A binder for this winged helix-turn-helix DNA-binding domain containing protein faced two chemical demands: covering exposed aromatic and aliphatic side chains, and accommodating the positively charged arginines beside them. The starting binder was an antibody Fv. All structures and binding effects described here were computed, and none was measured.

Target sequence: MVGPGLTPTDTANVLFQAWTRPFAIQSDFARLNAAVIAMAASDGLITTRLAAGLYGRRWLITPTGLRRLYVLWAEHGGQPETIEEPSDAE

Starting design: VH: EVQLQQSGTVLARPGASVKMSCEASGYGILFDPLHWLKKRPGQGLEWIGTIIILPSYTSYNQRFKGKAKLTAVTSTSTAYMELSSLTNEDSAVYYCTRNDLWSDYLGALDYWGQGTTLTVSS VL: DIQMTQTTSSLSASLGDRVTISCRASQDIYYELTWYQQKPDGTVKLLIYYTSNLVSGVPSRFSGSGSGTDYSLTISNLEQEDVANYFCQQSDSDPYTFGGGTKLEIK

Here is the predicted structure of the unmutated complex.
């Protein structure tokens, strides 16, 4: 039996989604990724907290979560490739 | 100090394409989301789309898919927006603006360019 | 799309006044409301994020409040530098949408 789906790739995918397209706490994405979300929230990588005593309905990446995402990409790969157009001003 | 310097006024004919620029200074353009907005007279701002250069990511308002194309050149710290198949409806002021996701106000647009005016006339 | 409505398009007030600018969403936006100031020279500043959080460096006479669909920006002790266009933005749902703005002038 394998453990929970808490691979670095799974974690990076959740953090990237929370960064680029924050998702509802009641959503298919959240249900599919429940174990990762529980871990990420407990580690302070994502939050629904908007301010003291104020909570929203979407998982948002925190500054700690964003730093973790870049570490995960550096250690385990999977960072989307940069797309650049050819320079026409040089 | 963060600055976003946009390219100058554009006059164009219907059916043409235009490419406008937004040059960033005072920060690395690679990591912070950069947004493009449209302002027509008498109307509120409309979000066109977002680009993040590293990682490579673009997201568009569905209303602007096929109309707008967002790109960037890392070496000059410059983002670009191309608008195609221009019509009178594209006459507007266009802004670039950024999120600073490394700060306490996650997701807010903290620095804005001065705007680029596009006029489409026959 | 979530429609953001600022029914008052311009306001005129006196120095020292307290003014309130309203912003209404077409559906609940769960406190995901931001206020911006656009000065007459065109520069835009972020004032308040997530309904009520004042950005560092913004004077404390600015405050925000609201919930559900109804949000407001309050400027107490109005000063000449507060002459500007004030507009709201929701970030609860894609696409992000903006209010039409309220121009504040000093009598």
């Amino acid at each position: 039996m394998v453990g929970p789906g808490l691979t670095p790739t799974d974690t990076a995918n959740v953090l990237f989604q929370a960064w680029t397209r924050p998702f509802a706490i009641q959503s298919d994405f959240a249900r599919l990724n429940a174990a990762v979300i529980a871990m990420a929230a407990s580690d302070g990588l994502i939050t629904t907290r908007l301010a003291a005593g104020l909570y929203g309905r979407r998982w948002l990446i925190t500054p700690t979560g964003l730093r973790r995402l870049y570490v995960l990409w550096a250690e385990h790969g999977g960072q989307p490739e940069t797309i650049e157009e050819p320079s026409d001003a040089e | 100090e963060v600055q976003l310097q946009q390219s100058g006024t554009v006059l164009a004919r219907p059916g043409a394409s235009v490419k406008m620029s937004c040059e960033a200074s005072g920060y690395g353009i690679l990591f912070d989301p950069l947004h493009w907005l449209k302002k027509r007279p008498g109307q509120g701002l409309e979000w066109i789309g977002t680009i993040i250069i590293l990682p490579s990511y673009t997201s568009y308002n569905q209303r602007f898919k096929g109309k707008a194309k967002l790109t960037a050149v890392t070496s000059t710290s410059t983002a670009y927006m191309e608008l195609s198949s221009l019509t009178n409806e594209d006459s507007a002021v266009y802004y670039c603006t950024r999120n600073d996701l490394w700060s306490d106000y996650l997701g807010a647009l903290d620095y804005w360019g001065q705007g680029t005016t596009l006029t489409v006339s026959s | 799309d979530i429609q953001m409505t600022q029914t008052t398009s311009s306001l005129s007030a006196s120095l020292g006044d307290r003014v309130t600018i309203s912003c209404r969403a077409s559906q609940d936006i769960y406190y995901e409301l931001t206020w911006y100031q656009q000065k007459p020279d065109g520069t835009v500043k972020l004032l308040i994020y997530y309904t009520s959080n004042l950005v560092s460096g913004v004077p404390s006479r600015f405050s925000g409040s609201g919930s559900g669909t109804d949000y407001s920006l309050t400027i107490s002790n109005l000063e000449q530098e507060d002459v500007a266009n004030y507009f709201c933005q929701q970030s609860d749902s894609d696409p992000y949408t903006f209010g039409g703005g309220t121009k504040l002038e000093i009598k």

Residues are numbered sequentially along each chain, without an antibody numbering scheme. Initially, VH covered target Phe16, Trp19, Leu66 and Tyr70, while acidic VL residues paired with target Arg21, Arg57 and Arg58.

## Mutant 1

With VH Ile52Pro and VL Tyr30Leu, predicted association was disfavored relative to the starting design. Ile52 in CDR-H2 had rested against target Trp19, and Tyr30 in CDR-L1 against target Arg57. The mutant could not be placed reliably, so its contacts offered no explanation.

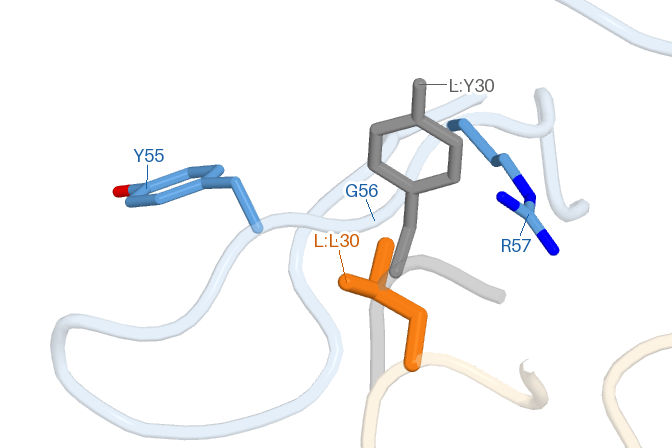
VL Tyr30Leu near target Tyr55, Gly56 and Arg57, with the old side chain gray, the new one orange and target residues blue. Dashes in these pictures mark polar contacts in a single prediction; only those that persist from model to model count as bonds in the text.

## Mutant 2

Introducing VL Tyr30Arg and Asp92Thr was predicted to weaken binding. Target Arg57 lost its salt bridge to Asp92 in CDR-L3 and faced another arginine in place of the tyrosine. This charge mismatch probably outweighed a backbone hydrogen bond between VL Thr92 and target Arg58.

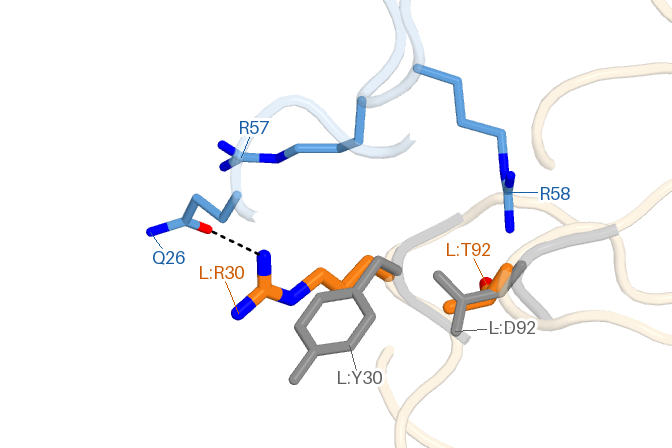
VL Tyr30Arg and Asp92Thr near target Gln26, Arg57 and Arg58, with the old binder overlaid on the new pose.

## Mutant 3

The modelled outcome of VH Phe31Ile with VL Tyr50Thr, Asp92Ile and Asp94Glu was essentially no change. VH Ile31 still touched target Tyr70, VL Thr50 still touched target Leu50, and VL Glu94 preserved the salt bridge to target Arg21. VL Ile92 traded the bridge to target Arg57 for packing against Arg58, perhaps an even exchange. The starting design was retained.

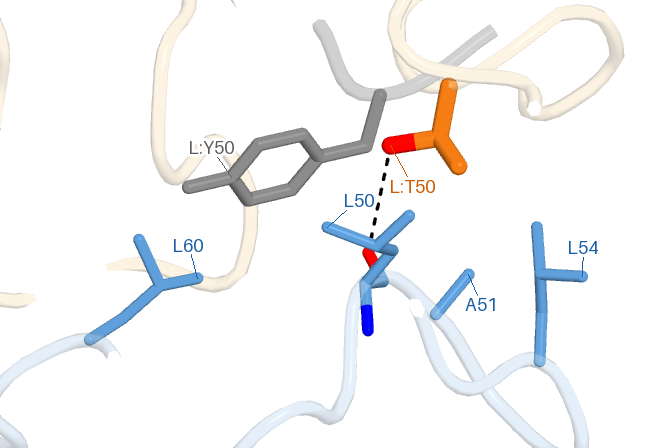
VL Tyr50Thr near target Leu50, Ala51, Leu54 and Leu60.

## Mutant 4

For the binder carrying VH Ile52Thr and Leu101Thr with VL Tyr30Pro and Asp92Ser, predicted association was strongly disfavored. No reliable pose emerged. Replacing two hydrophobic partners of target Trp19 and both partners of target Arg57 plausibly undermined both patches at once.

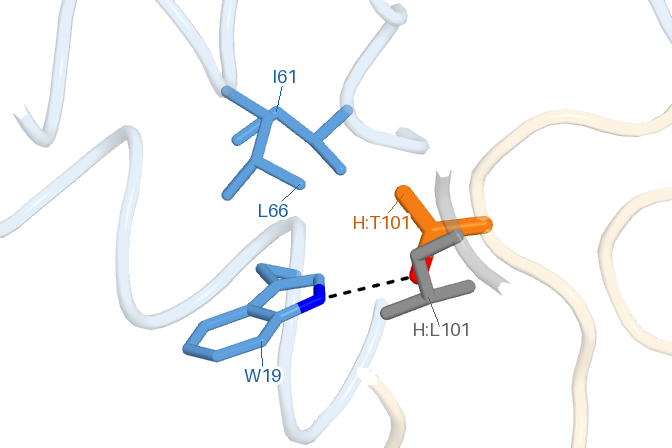
VH Leu101Thr near target Trp19, Ile61 and Leu66.

## Mutant 5

Introducing VH Pro55Val and Asn99Ser was expected to improve binding, and this became the best design so far. Val55 in CDR-H2 kept proline's contact with target Trp19 but not those with Trp73 and Pro80. Position 99 in CDR-H3 had no steady contact before or after.

The pose shifted, bringing VH Trp102 against target Thr62 and breaking contacts with target Tyr70. The binder may have settled into a better fit, although neither substitution could be credited alone.

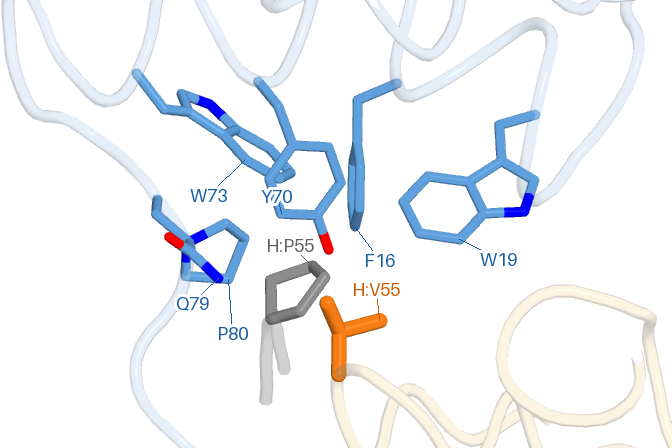
VH Pro55Val near target Phe16, Trp19, Tyr70, Trp73 and Pro80.

## Mutant 6

The computed outcome of VH Trp102Phe was an improvement, and it was kept. Both rings at this CDR-H3 position lay against target Ile61, Thr62, Pro63 and Leu66, so the smaller one may simply have fitted more comfortably. Framework residue VH Val73 also reached target Pro86.

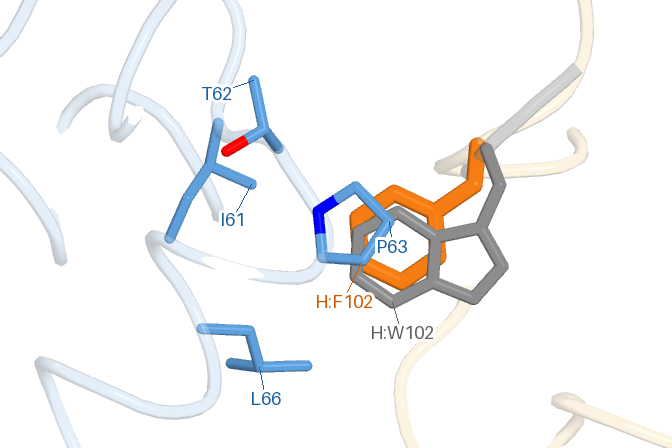
VH Trp102Phe near target Ile61, Thr62, Pro63 and Leu66.

## Mutant 7

With VH Asp104Pro, predicted association was favored over the best design so far, and the substitution was carried forward. Aspartate had touched only target Ala51, whereas proline also reached Leu50. An uncharged ring probably suited this nonpolar patch in that arrangement of CDR-H3.

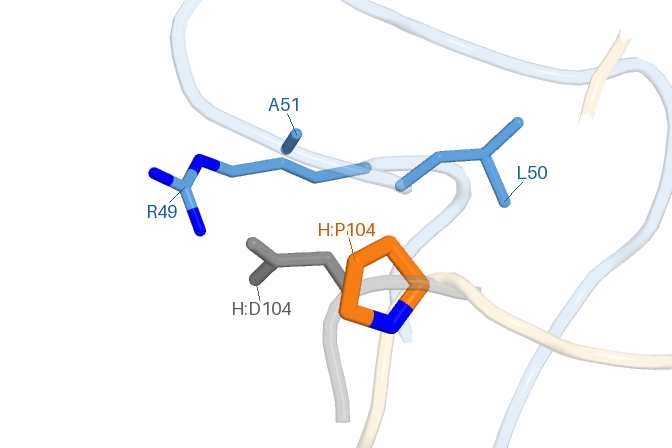
VH Asp104Pro near target Arg49, Leu50 and Ala51.

## Mutant 8

Introducing VH Leu101Pro and Gly107Phe into CDR-H3 was predicted to weaken binding greatly. Phe107 gained contacts with target Pro22 and Arg58, but Pro101 lost target Ile61, keeping only Trp19. Proline may have distorted the loop, though this pair alone could not assign the loss.

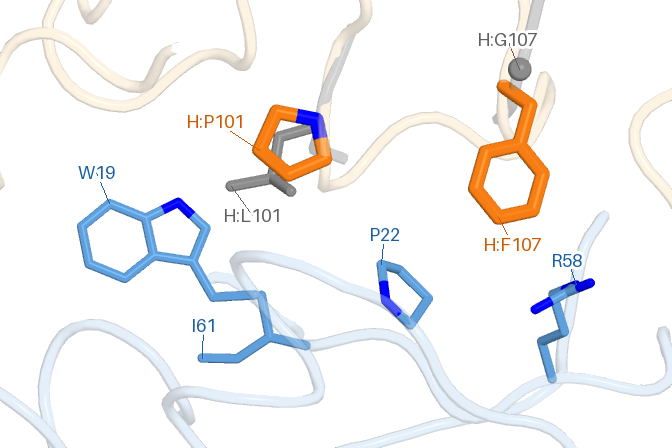
VH Leu101Pro and Gly107Phe near target Trp19, Pro22, Arg58 and Ile61.

## Mutant 9

VL Tyr31Asn brought no appreciable change in modelled engagement and was not kept. Neither side chain at this CDR-L1 position made steady contact with the target in this pose.

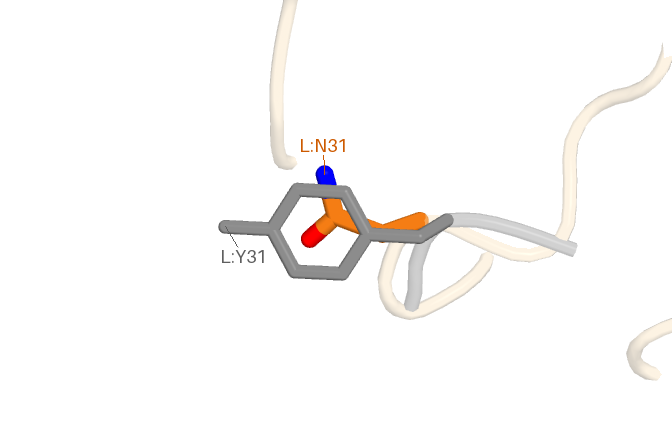
VL Tyr31Asn, with no target residue close enough to draw.

## Mutant 10

For the binder carrying VH Pro33His, Leu106Pro and Gly107Phe with VL Tyr96Trp, predicted association was favored, making it the best design so far. Where proline had no steady contact, His33 in CDR-H1 hydrogen-bonded to the backbone of target Trp19 and touched Thr20. VH Phe107 covered target Pro22, Arg58 and Leu60, while VH Pro106 kept target Leu60 and exchanged Pro22 for Leu50.

VL position 96 remained without steady contact, and VH Pro104 loosened from target Leu50 and Ala51. The new hydrogen bond and aromatic packing plausibly helped, but their contributions were not separated.

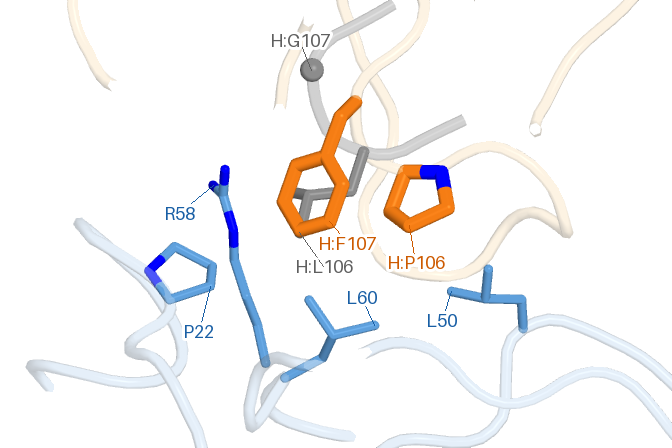
VH Leu106Pro and Gly107Phe near target Pro22, Leu50, Arg58 and Leu60.

## Mutant 11

With VH Ser56Gly and VL Tyr31Asn introduced, binding was expected to stay about the same, and neither was kept. Serine and glycine alike only grazed target Ile83 from CDR-H2, and VL position 31 still lacked a steady partner.

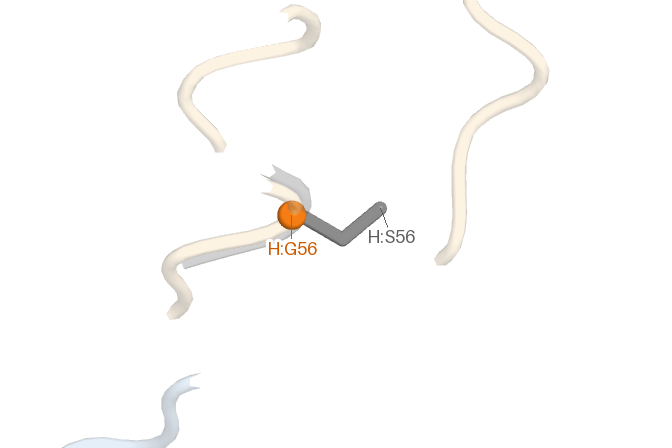
VH Ser56Gly, with no target residue close enough to draw.

## Mutant 12

The computed outcome of VH Phe31Ile was essentially no change, so phenylalanine stayed. Both CDR-H1 residues made a backbone hydrogen bond to target Trp19 and packed against it and Leu66, suggesting that the aromatic ring was dispensable.

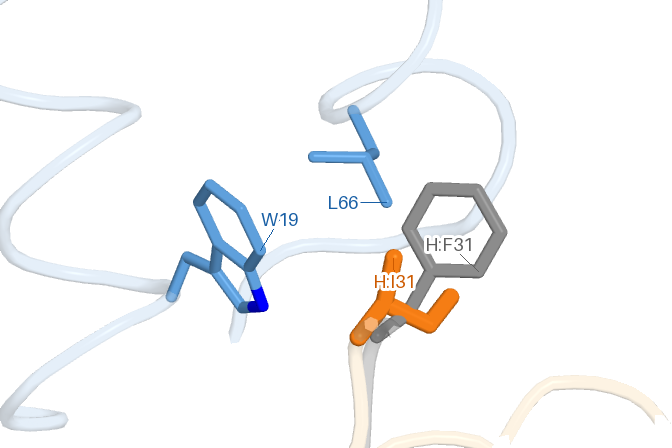
VH Phe31Ile near target Trp19 and Leu66.

## Mutant 13

With VH Ser56Gly alone, predicted association was on par with the best design so far, which was retained. Contact with target Ile83 was marginal either way, so the hydroxyl apparently contributed little.

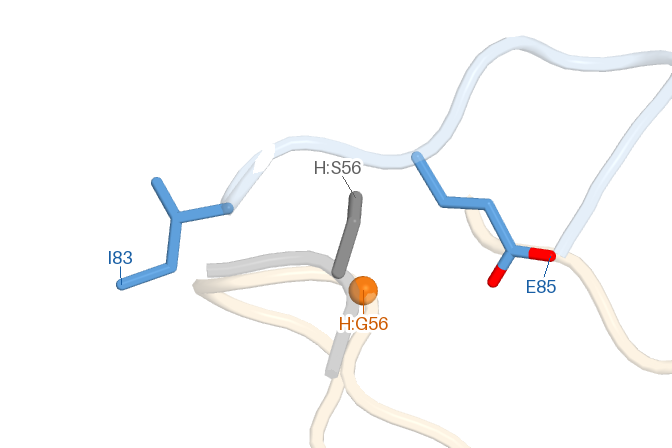
VH Ser56Gly near target Ile83 and Glu85.

## Mutant 14

Introducing VH Leu101Pro alone was predicted to weaken binding. Leucine had spanned target Trp19 and Pro22, whereas proline reached only Trp19. VH Tyr105 also replaced Pro106 against target Leu50, suggesting a disturbed loop. This made proline a likely contributor to the loss in mutant 8.

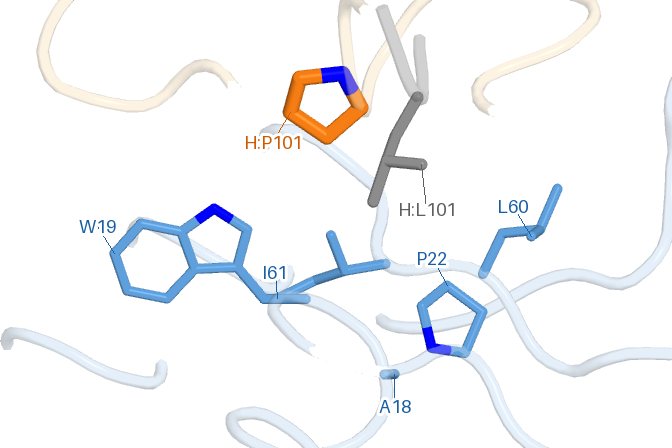
VH Leu101Pro near target Ala18, Trp19, Pro22, Leu60 and Ile61.

## Mutant 15

The modelled outcome of VH Ile52Tyr, Thr58Ile, Phe102Glu and Phe107Tyr was a large loss. In a shifted pose, VH Tyr52 still touched target Trp19 and Thr20, VH position 58 still had no steady contact, and VH Tyr107 lost target Arg58. VH Glu102 gave up the whole patch of target Ile61, Thr62, Pro63 and Leu66. A carboxylate's poor match to that largely nonpolar surface was the likeliest cause, though it was not tested alone.

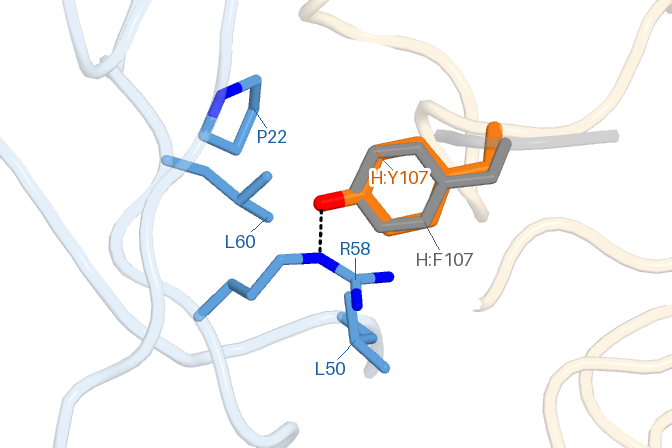
VH Phe107Tyr near target Pro22, Leu50, Arg58 and Leu60.

## Mutant 16

For the binder carrying VH Phe31Ile and Ser56Gly, predicted association was on par with the best design so far, and the pair was not adopted. Ile31 preserved the contacts with target Trp19 and Leu66, while Gly56 lost only a glancing touch on target Ile83.

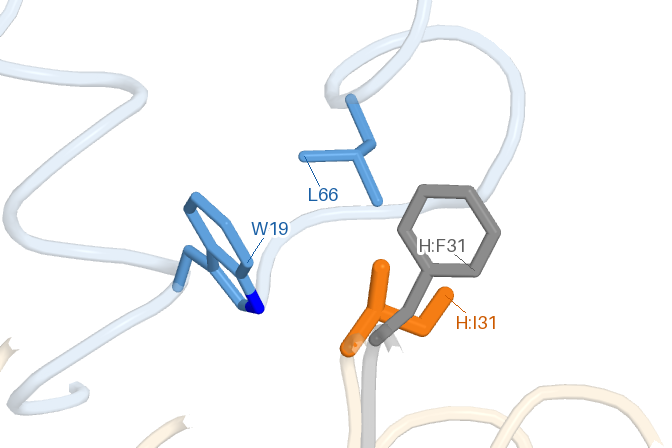
VH Phe31Ile near target Trp19 and Leu66.

## Mutant 17

Introducing VH Phe31Thr and Pro104Asp was expected to leave binding about the same, and neither was kept. Thr31 maintained the backbone hydrogen bond to target Trp19 and the packing against Trp19 and Leu66. Asp104 touched target Ala51, whereas proline had by now only skimmed Leu50 and Ala51, which may explain why its earlier advantage was not apparent.

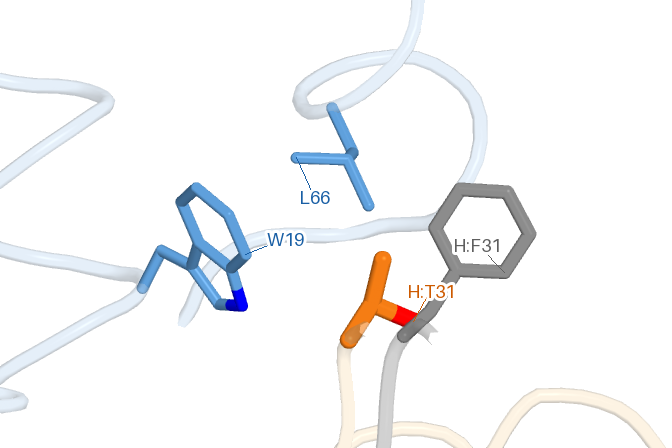
VH Phe31Thr near target Trp19 and Leu66.

## The final design

The best design overall was mutant 10, predicted to bind far better than the start, with a confidently modelled interface. It carried VH Pro33His, Pro55Val, Asn99Ser, Trp102Phe, Asp104Pro, Leu106Pro and Gly107Phe, together with VL Tyr96Trp.

Final sequence: VH: EVQLQQSGTVLARPGASVKMSCEASGYGILFDHLHWLKKRPGQGLEWIGTIIILVSYTSYNQRFKGKAKLTAVTSTSTAYMELSSLTNEDSAVYYCTRSDLFSPYPFALDYWGQGTTLTVSS VL: DIQMTQTTSSLSASLGDRVTISCRASQDIYYELTWYQQKPDGTVKLLIYYTSNLVSGVPSRFSGSGSGTDYSLTISNLEQEDVANYFCQQSDSDPWTFGGGTKLEIK

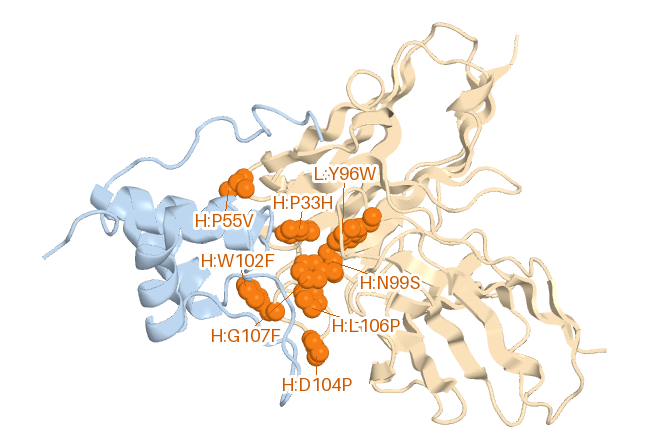
The final complex, with the target pale blue, the binder pale orange and side chains that differ from the start as orange spheres.

The predictions favored a hydrophobic CDR-H3. The clearest evidence supported VH Leu101 across target Trp19 and Pro22, and VH Phe102 against target Ile61, Thr62, Pro63 and Leu66. VH Pro106 and Phe107 around target Leu60, and VH His33 bonding to the target backbone, were favored as part of a group. VH Ile52, Val55 and Tyr57 completed the cover around target Trp19 and Thr20, while VH positions 31 and 56 and VL position 31 tolerated the alternatives tried.

At the arginines, the favored design kept VL Tyr30 and Asp92 beside target Arg57 and an acid at VL position 94 beside target Arg21, although one mutant lost the Asp92 salt bridge at no net cost. The predictions disfavored proline at VH position 101. On the weaker evidence of combined substitutions, they also argued against a charge at VH position 102, a positive charge beside target Arg57, and thinning the hydrophobic cover of target Trp19.